Swapping side chains on a minibinder for a mycobacterial mannosidase family protein

The target is an alpha-1,2-mannosidase family domain protein from Mycobacterium, and the sequence here may be just one domain of it. The site is made largely of beta strands, with neighbouring loops and a little helix near the chain's end.

Target sequence: MTVNVPRPIVTIAPGTTGTVTLDAQRMIDGAGDYTITGMSTAGGITVAPVSGRFANDGSASVNVAITVSQAVPEEYYLVYLTTTVGESNRSSVVLVVVMDMESYG

Starting binder, 84 residues: SQEEQMRALITLKEMLNEARREMRRHPGISLEEIKRRVVEKYRRKLRELGNLRELVLEIFEEFAEVMEKMVRLAERLERIFGRQ

Predicted structure:
């Protein structure tokens, strides 16, 4: 399977949730189930696990939610996404920019 | 392994934040000079990553370019509107 993150940089205000889109394509015939999990470089940044099924053509386009707690300092963080299909997995890296754009006017 | 991948990810995050700090400390410094300084500062940690070193450097280069644009934008917004 191949996995692509078309926009691998996301800006998320502290205390809010942002999304990143993940595009996956199976190499094997037939519909299958996927699971996406994530971990971050900071304790206050969490990734909601996502499960679903590939379309009949083997494709999936998945929105992955990333939540940043209010206490997370305004810095750059990394989120490591793991997409799993059966025994196979693929890794993706997302840059999370924690910034409160409302405070900039 | 997951441990090796996480170590590489943490190093990459540290390098990106160091690059951000260098940009703020030295207004007008070039991105190329920032990248050179950060890579030199992290030379030992990069060497310890073994096979993942080249991947970290590639990702650092890509993210550093976008990060420069974001830092410069934030600086301009701060001058115009101030931070509340």
């Amino acid at each position: 399977m191949t996995v692509n993150v078309p926009r691998p940089i996301v800006t998320i205000a502290p205390g809010t949730t942002g999304t990143v889109t993940l595009d996956a394509q199976r190499m094997i015939d037939g519909a299958g189930d996927y699971t996406i999990t994530g971990m971050s470089t900071a304790g206050g940044i969490t990734v909601a696990p996502v499960s679903g099924r590939f379309a009949n053509d083997g494709s999936a386009s998945v929105n992955v939610a990333i939540t940043v707690s209010q206490a997370v300092p305004e810095e750059y963080y990394l989120v490591y996404l793991t997409t799993t299909v059966g025994e196979s997995n693929r890794s993706s890296v997302v840059l999370v920019v924690v910034m409160d754009m409302e405070s900039y006017g | 392994s997951q441990e090796e991948q996480m170590r590489a990810l943490i190093t990459l995050k540290e390098m990106l934040n160091e690059a951000r700090r260098e940009m703020r400390r030295h207004p007008g410094i070039s991105l190329e000079e920032i990248k050179r300084r950060v890579v030199e500062k992290y030379r030992r940690k990069l060497r310890e990553l073994g096979n993942l070193r080249e991947l970290v450097l590639e990702i650092f280069e890509e993210f550093a370019e976008v990060m420069e644009k974001m830092v410069r934008l934030a600086e301009r917004l701060e001058r115009i509107f101030g931070r509340q």

All structures and outcomes here come from computed models of the complex, and none is measured. Each variant makes one swap in the best design so far, the incumbent, and is compared with it. The starting binder is the first incumbent, and the model cannot place it on the target with confidence.

We begin with binder Leu77 to Phe, in helix 3, where the leucine has no reliable contacts to describe. The prediction is essentially no change in binding. The larger aromatic side chain leaves the pose just as uncertain, and the starting design stays.

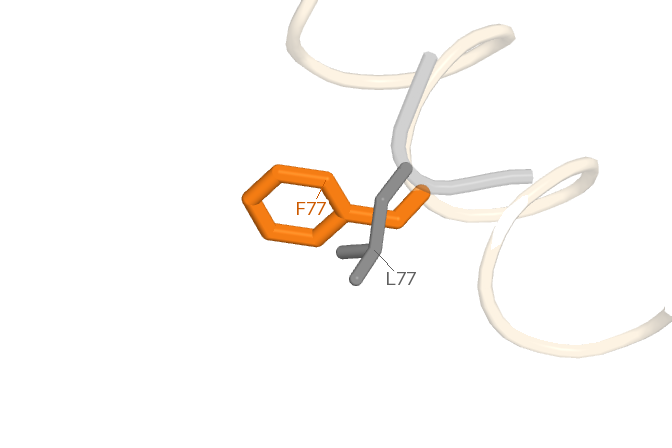
Leu77 to Phe, with the old binder laid onto the new pose and no target residue near enough to draw; close-ups show the old side chain gray, the new orange and target residues blue. Throughout, dashed lines are the polar contacts of just the one model drawn; a bond that most other predictions lack is treated as absent in the text.

Binder Arg20 to Tyr replaces a charged residue in helix 1, also without known partners. Predicted binding moves downward. Neither design has a dependable pose, so contacts cannot explain the drop.

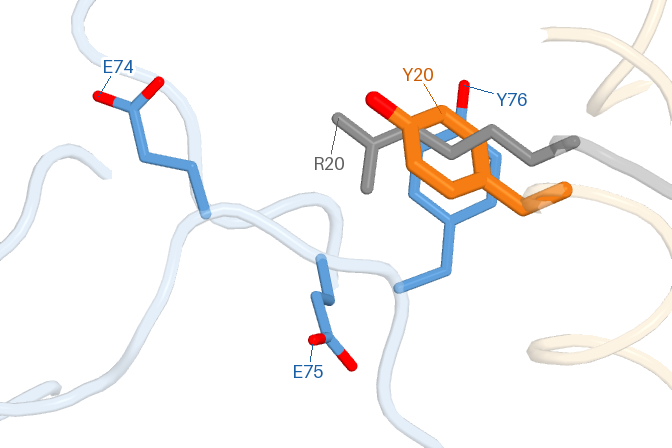
Arg20 to Tyr, with target Glu74, Glu75 and Tyr76.

For binder Val66 to Pro, at a helix 3 position with no established contacts, the model expects binding to hold, and the incumbent stays. Proline usually disrupts a helix, but with both poses uncertain, the tie says little about whether it is tolerated.

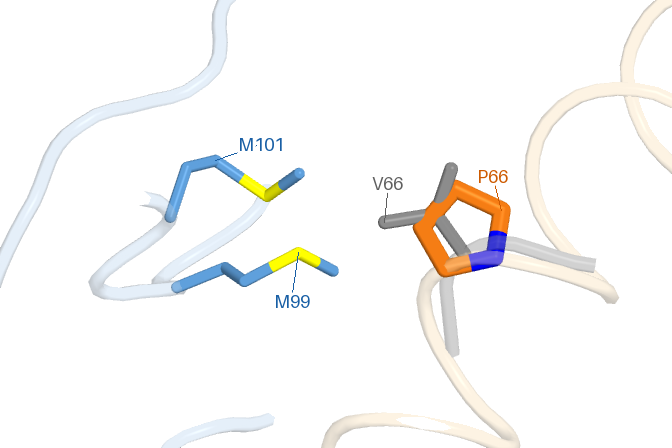
Val66 to Pro, with the old binder laid onto the new pose beside target Met99 and Met101.

Binder Leu9 to Ala trims a helix 1 side chain whose partners are likewise unresolved. This variant is predicted to bind more loosely. It gives up hydrophobic surface, but without a settled pose we cannot say where that matters.

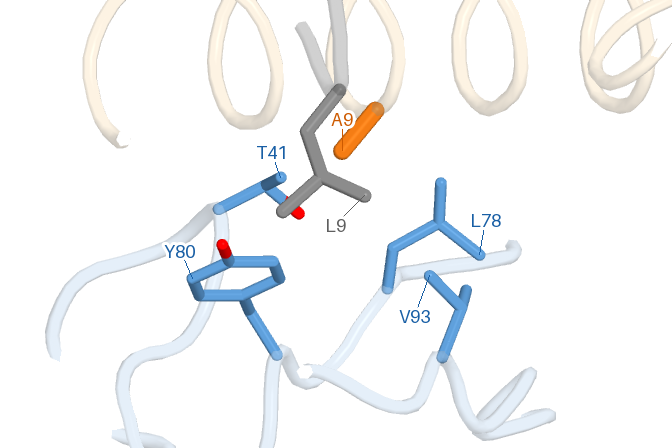
Leu9 to Ala, with target Thr41, Leu78, Tyr80 and Val93.

Binder Ala74 to Glu lengthens a helix 3 residue that has no assigned contacts. By the model's estimate, this variant may well bind far more tightly, and it becomes the incumbent. A confident pose appears, with the glutamate hydrogen bonding to target Tyr76 and resting against target Met99. Reach is the likely advantage: its carboxylate can meet a tyrosine hydroxyl while its carbon stem lies against methionine.

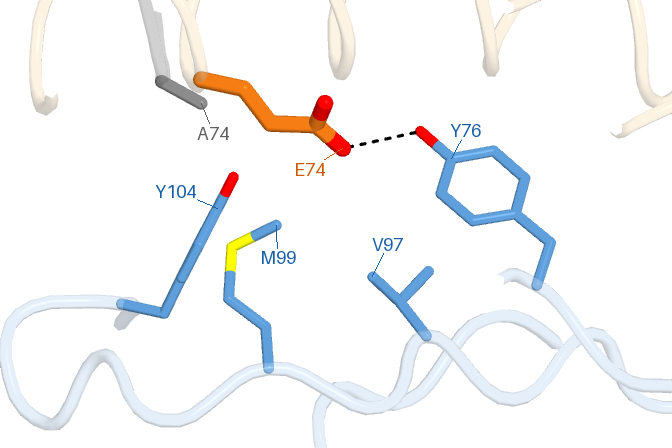
Ala74 to Glu, with target Tyr76, Val97, Met99 and Tyr104.

Binder Arg20 now lies against target Tyr76. Per the model, Arg20 to Lys probably impairs recognition. The lysine instead forms a salt bridge with target Glu75. Elsewhere, binder Asn17, Ile59 and Phe63 gain contacts, while binder Gln2, Gln5 and Lys13 lose their links to target Met39, Tyr80 and Thr41, respectively. The salt bridge apparently does not repay what helix 1 gives up.

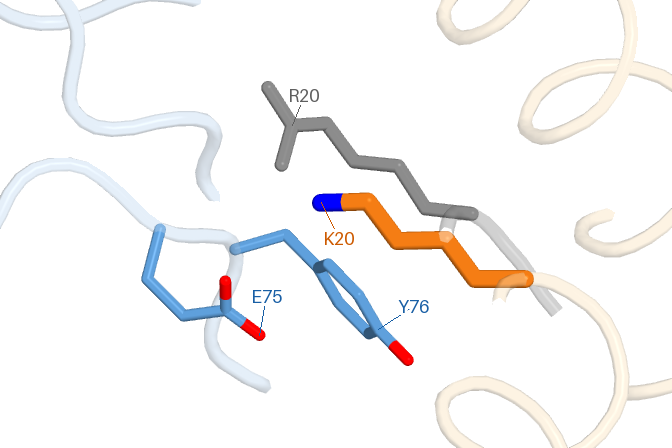
Arg20 to Lys, with target Glu75 and Tyr76.

Binder Arg83 to Glu reverses a charge in the loop at the binder's end, where the arginine makes no lasting contact with the target. The prediction is a far worse binder, and the confident pose disappears. The target's tail is acidic, so repulsion could contribute, but the contacts offer no explanation.

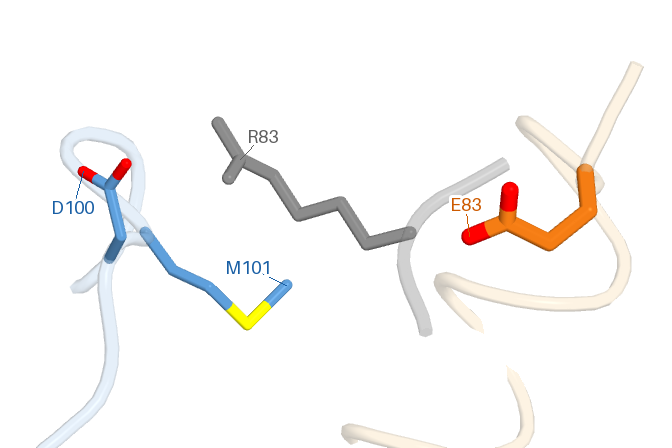
Arg83 to Glu, with the variant laid onto the earlier pose beside target Asp100 and Met101.

Binder Leu77 to Ser changes a residue that, in the incumbent, leans on target Tyr104. The expected direction for binding is downward. Serine finds no stable partner, the pose shifts, and binder Gln2 and Lys13 let go of target Met39 and Tyr77. A small polar group probably cannot replace leucine's hydrophobic surface against the ring.

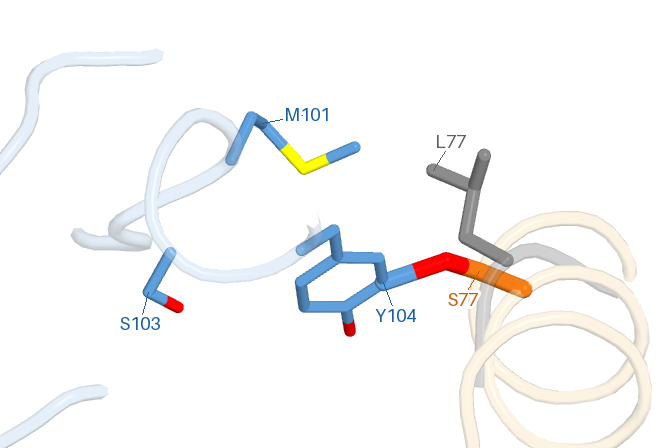
Leu77 to Ser, with target Met101, Ser103 and Tyr104.

For binder Arg83 to Tyr, which puts a ring in place of that unengaged arginine, the model expects binding to fall sharply. The pose again becomes uncertain. Tyrosine is neutral, so repulsion by an added negative charge cannot account for both swaps here.

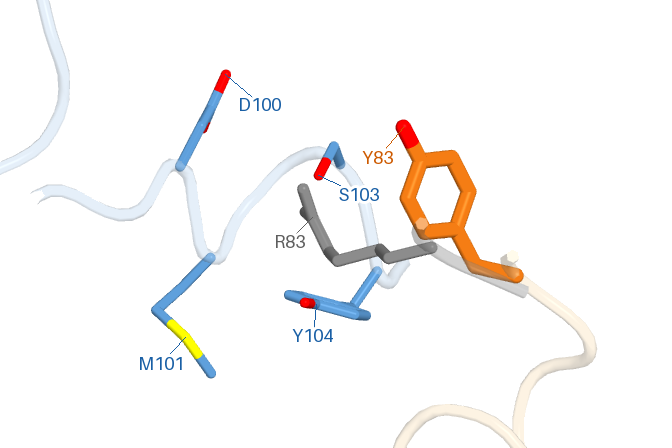
Arg83 to Tyr, with target Asp100, Met101, Ser103 and Tyr104.

Binder Phe63 to Tyr adds a hydroxyl to a helix 3 ring nestled among target Ile9, Leu78, Val93 and Leu95. This variant is predicted to bind much more loosely, and it has no reliable pose. Those neighbours are all hydrocarbon, so the hydroxyl would probably be crowded or buried without a hydrogen bonding partner.

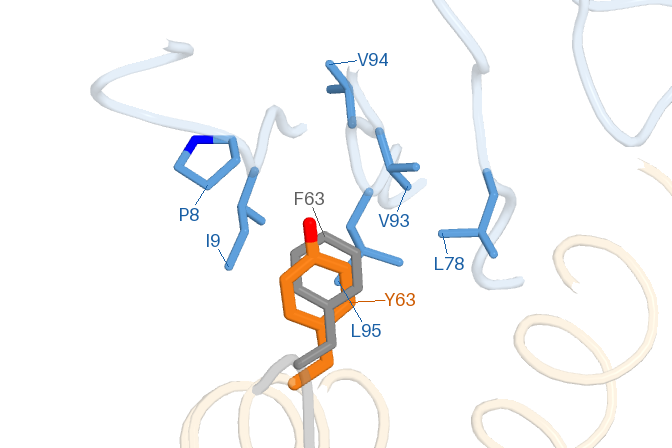
Phe63 to Tyr, with target Pro8, Ile9, Leu78, Val93, Val94 and Leu95.

Binder Arg83 to Ile tries a branched hydrophobic residue where arginine has no steady partner. It may well bind far less tightly, the model suggests, and the pose is lost. Acidic, aromatic and aliphatic replacements all fare alike, hinting that arginine's positive charge or long reach matters in a way the incumbent's contacts do not show.

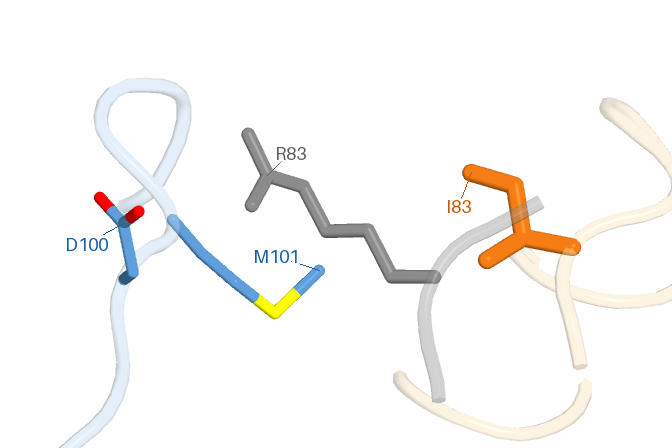
Arg83 to Ile, with the variant laid onto the earlier pose beside target Asp100 and Met101.

Binder Glu74 to Pro replaces the residue touching target Tyr76 and Met99. Per the model, this probably impairs recognition. No confident pose remains. Like the original alanine, proline is short and has no polar side chain to offer, and it may also bend the helix.

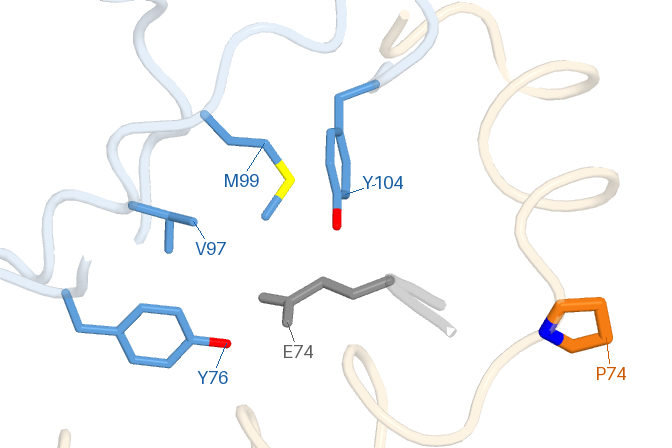
Glu74 to Pro, with the variant laid onto the earlier pose beside target Tyr76, Val97, Met99 and Tyr104.

Binder Asn17, in helix 1, rests on target Tyr76 and hydrogen bonds to its backbone. Asn17 to Gln gives a worse predicted binder. Glutamine keeps the hydrogen bond but leans on target Glu75 instead. Binder Arg20 gains a salt bridge to Glu75 and binder Glu78 reaches target Tyr104, while binder Lys13 leaves target Tyr77. The shorter amide seems to suit the spacing better.

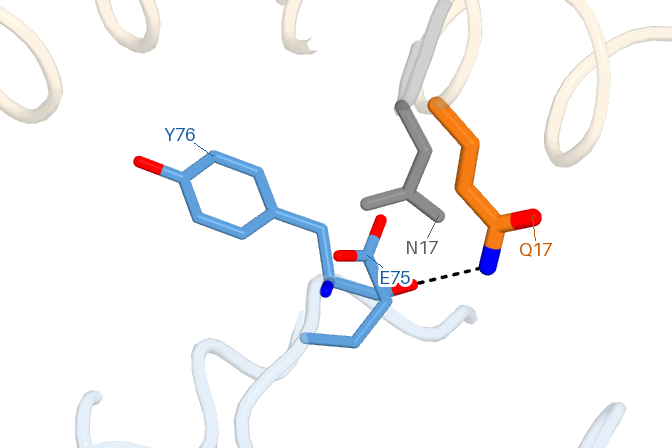
Asn17 to Gln, with target Glu75 and Tyr76.

Binder Gln5 to Ile changes a helix 1 residue that both lies against and hydrogen bonds to target Tyr80. Predicted binding moves strongly upward, and this variant becomes the incumbent. Isoleucine gives up the hydrogen bond but contacts both Tyr80 and target Met39. Covering this hydrophobic pair is probably worth more than a polar bond that water could equally supply.

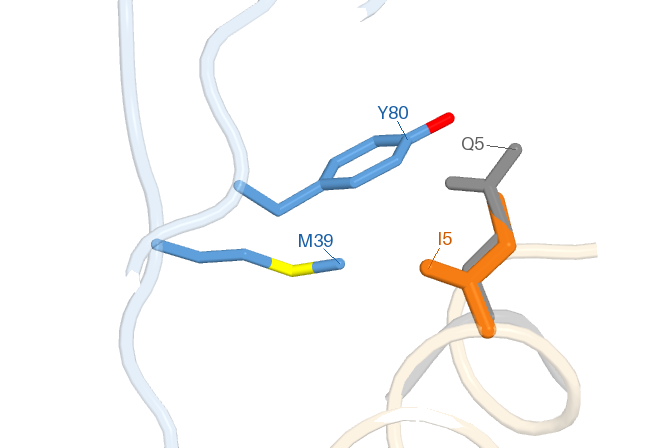
Gln5 to Ile, with target Met39 and Tyr80.

For binder Arg20 to Lys, now in the new incumbent with arginine still on target Tyr76, the model expects binding to fall. Lysine keeps that contact this time and binder Met70 gains target Ile9, but binder Glu74 loses its hydrogen bond to Tyr76. Arginine's flat, charged tip may suit the ring better than lysine's amine does.

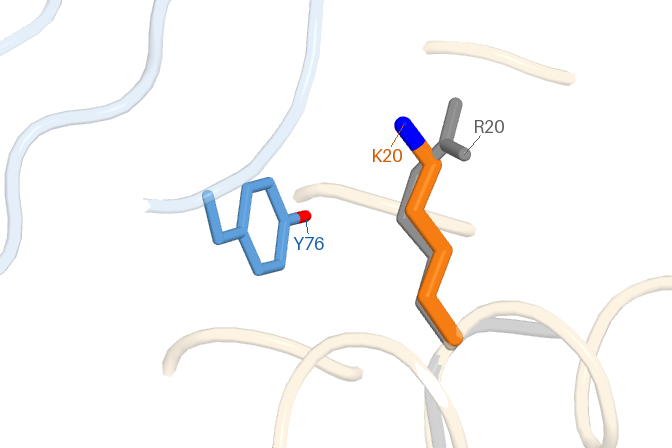
Arg20 to Lys, with target Tyr76.

Binder Lys13 to Val shortens a helix 1 side chain lying across target Thr41, Tyr77 and Leu78. The variant is predicted to bind more loosely. Valine keeps those partners and binder Leu9 gains target Val93, but binder Ile5 loses target Met39, binder Phe63 loses Val93, and binder Glu74 loses its hydrogen bond. The stubby, branched residue may subtly reseat the helices.

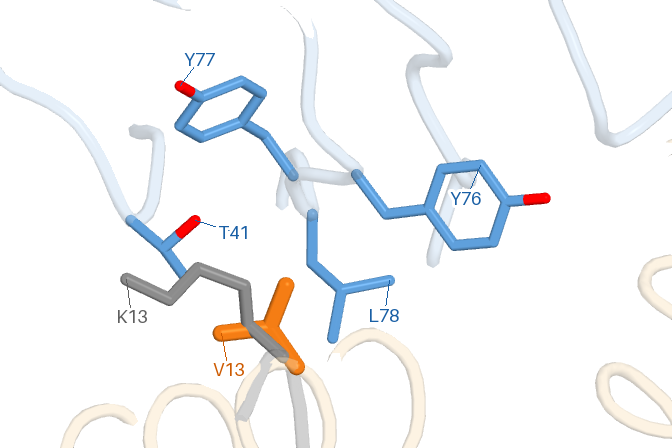
Lys13 to Val, with target Thr41, Tyr76, Tyr77 and Leu78.

Binder Leu49 to Val alters a helix 2 residue that makes no sustained target contact. In the model, it may well bind as tightly as the incumbent, which stays. Valine also stays clear of the target, so the interface presumably feels little difference.

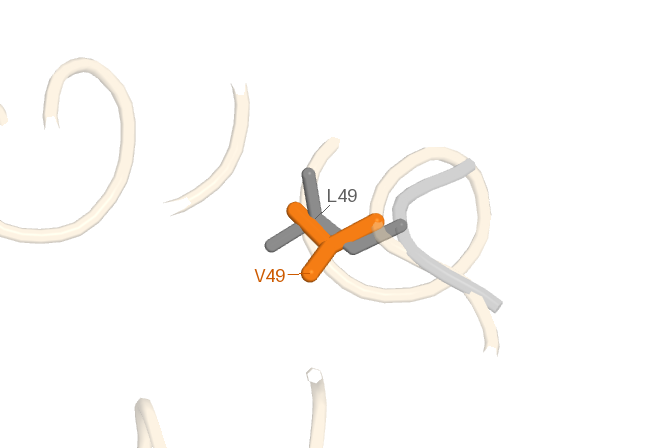
Leu49 to Val, with no target residue near enough to draw.

Binder Leu9 to Ala returns, with the leucine now seated on target Leu78 and Tyr80. Per the model, the swap probably impairs recognition severely. Alanine only grazes target Thr41 and Leu78, and binder Ile5 loses target Met39. Removing the bulk likely leaves a gap in the hydrophobic contact, consistent with this swap's earlier result.

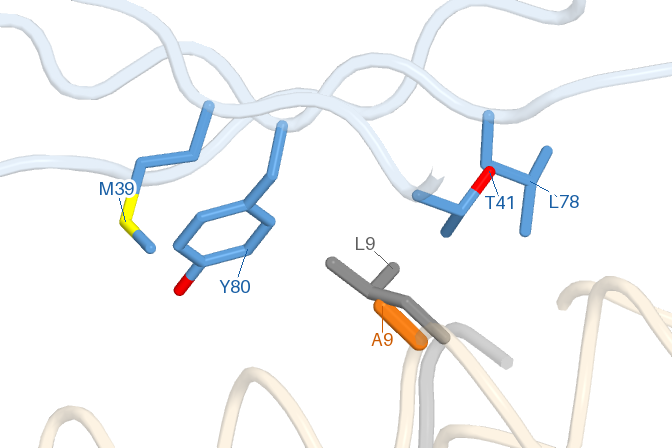
Leu9 to Ala, with target Met39, Thr41, Leu78 and Tyr80.

Binder Met67 to Ile changes a helix 3 residue resting on target Tyr76. The prediction is a better binder, and it becomes the incumbent. Isoleucine keeps Tyr76 and adds target Leu95, probably because its branched shape fits between them. Binder Glu74 loses its hydrogen bond to Tyr76, and binder Gly82 loses a backbone hydrogen bond to target Gly105. Evidently the design can improve without the Glu74 bond, so its loss alone is a doubtful explanation for earlier declines.

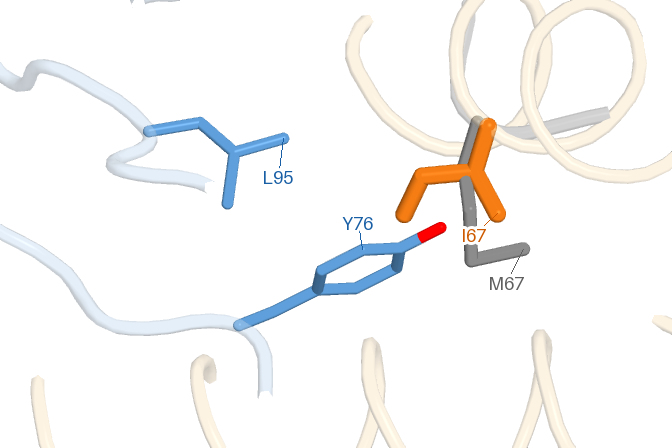
Met67 to Ile, with target Tyr76 and Leu95.

This design is the overall best, carrying Ala74 to Glu, Gln5 to Ile and Met67 to Ile. It has a confident modelled interface and far better predicted binding than the start.

Final binder: SQEEIMRALITLKEMLNEARREMRRHPGISLEEIKRRVVEKYRRKLRELGNLRELVLEIFEEFAEVIEKMVRLEERLERIFGRQ

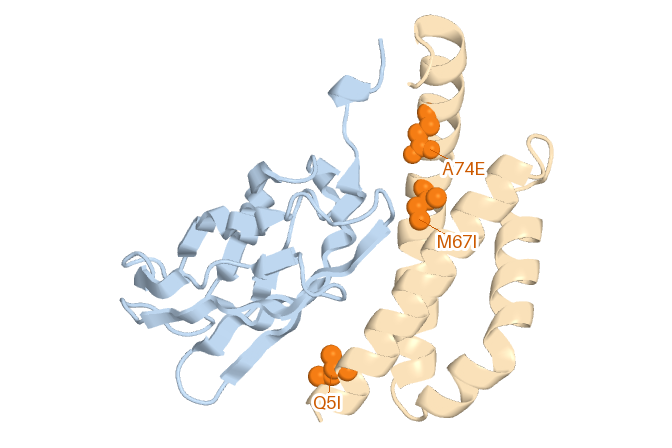
The whole final complex, with the target pale blue, the binder pale orange and side chains that differ from the start as orange spheres.

The predictions favor a binder that lays hydrophobic side chains from helices 1 and 3 across the target's strands. Binder Ile5 and a full-sized Leu9 cover target Met39, Leu78 and Tyr80, alongside binder Met6 and Leu12. Binder Phe63 sits among target Pro8, Ile9, Val93 and Leu95, and branched Ile67 spans target Tyr76 and Leu95. Binder Val66 and Met70 extend this surface.

Around that core, the predictions favor polar residues of the right length: binder Lys13 across target Thr41, Tyr77 and Leu78, Asn17 at the backbone of target Tyr76, Arg20 on its side chain, and Glu74 against target Met99. The target's tail takes binder Leu77 on Tyr104 and binder Arg83, which in the final model forms a salt bridge with target Glu74, hydrogen bonds to target Ser103 and touches Tyr104.

The predictions argue against a hydroxyl on binder position 63, small residues at 9, 13, 74 or 77, a longer amide at 17, and the tested replacements for either Arg20 or Arg83. On this target, they favor close hydrophobic fit over simply adding polar bonds.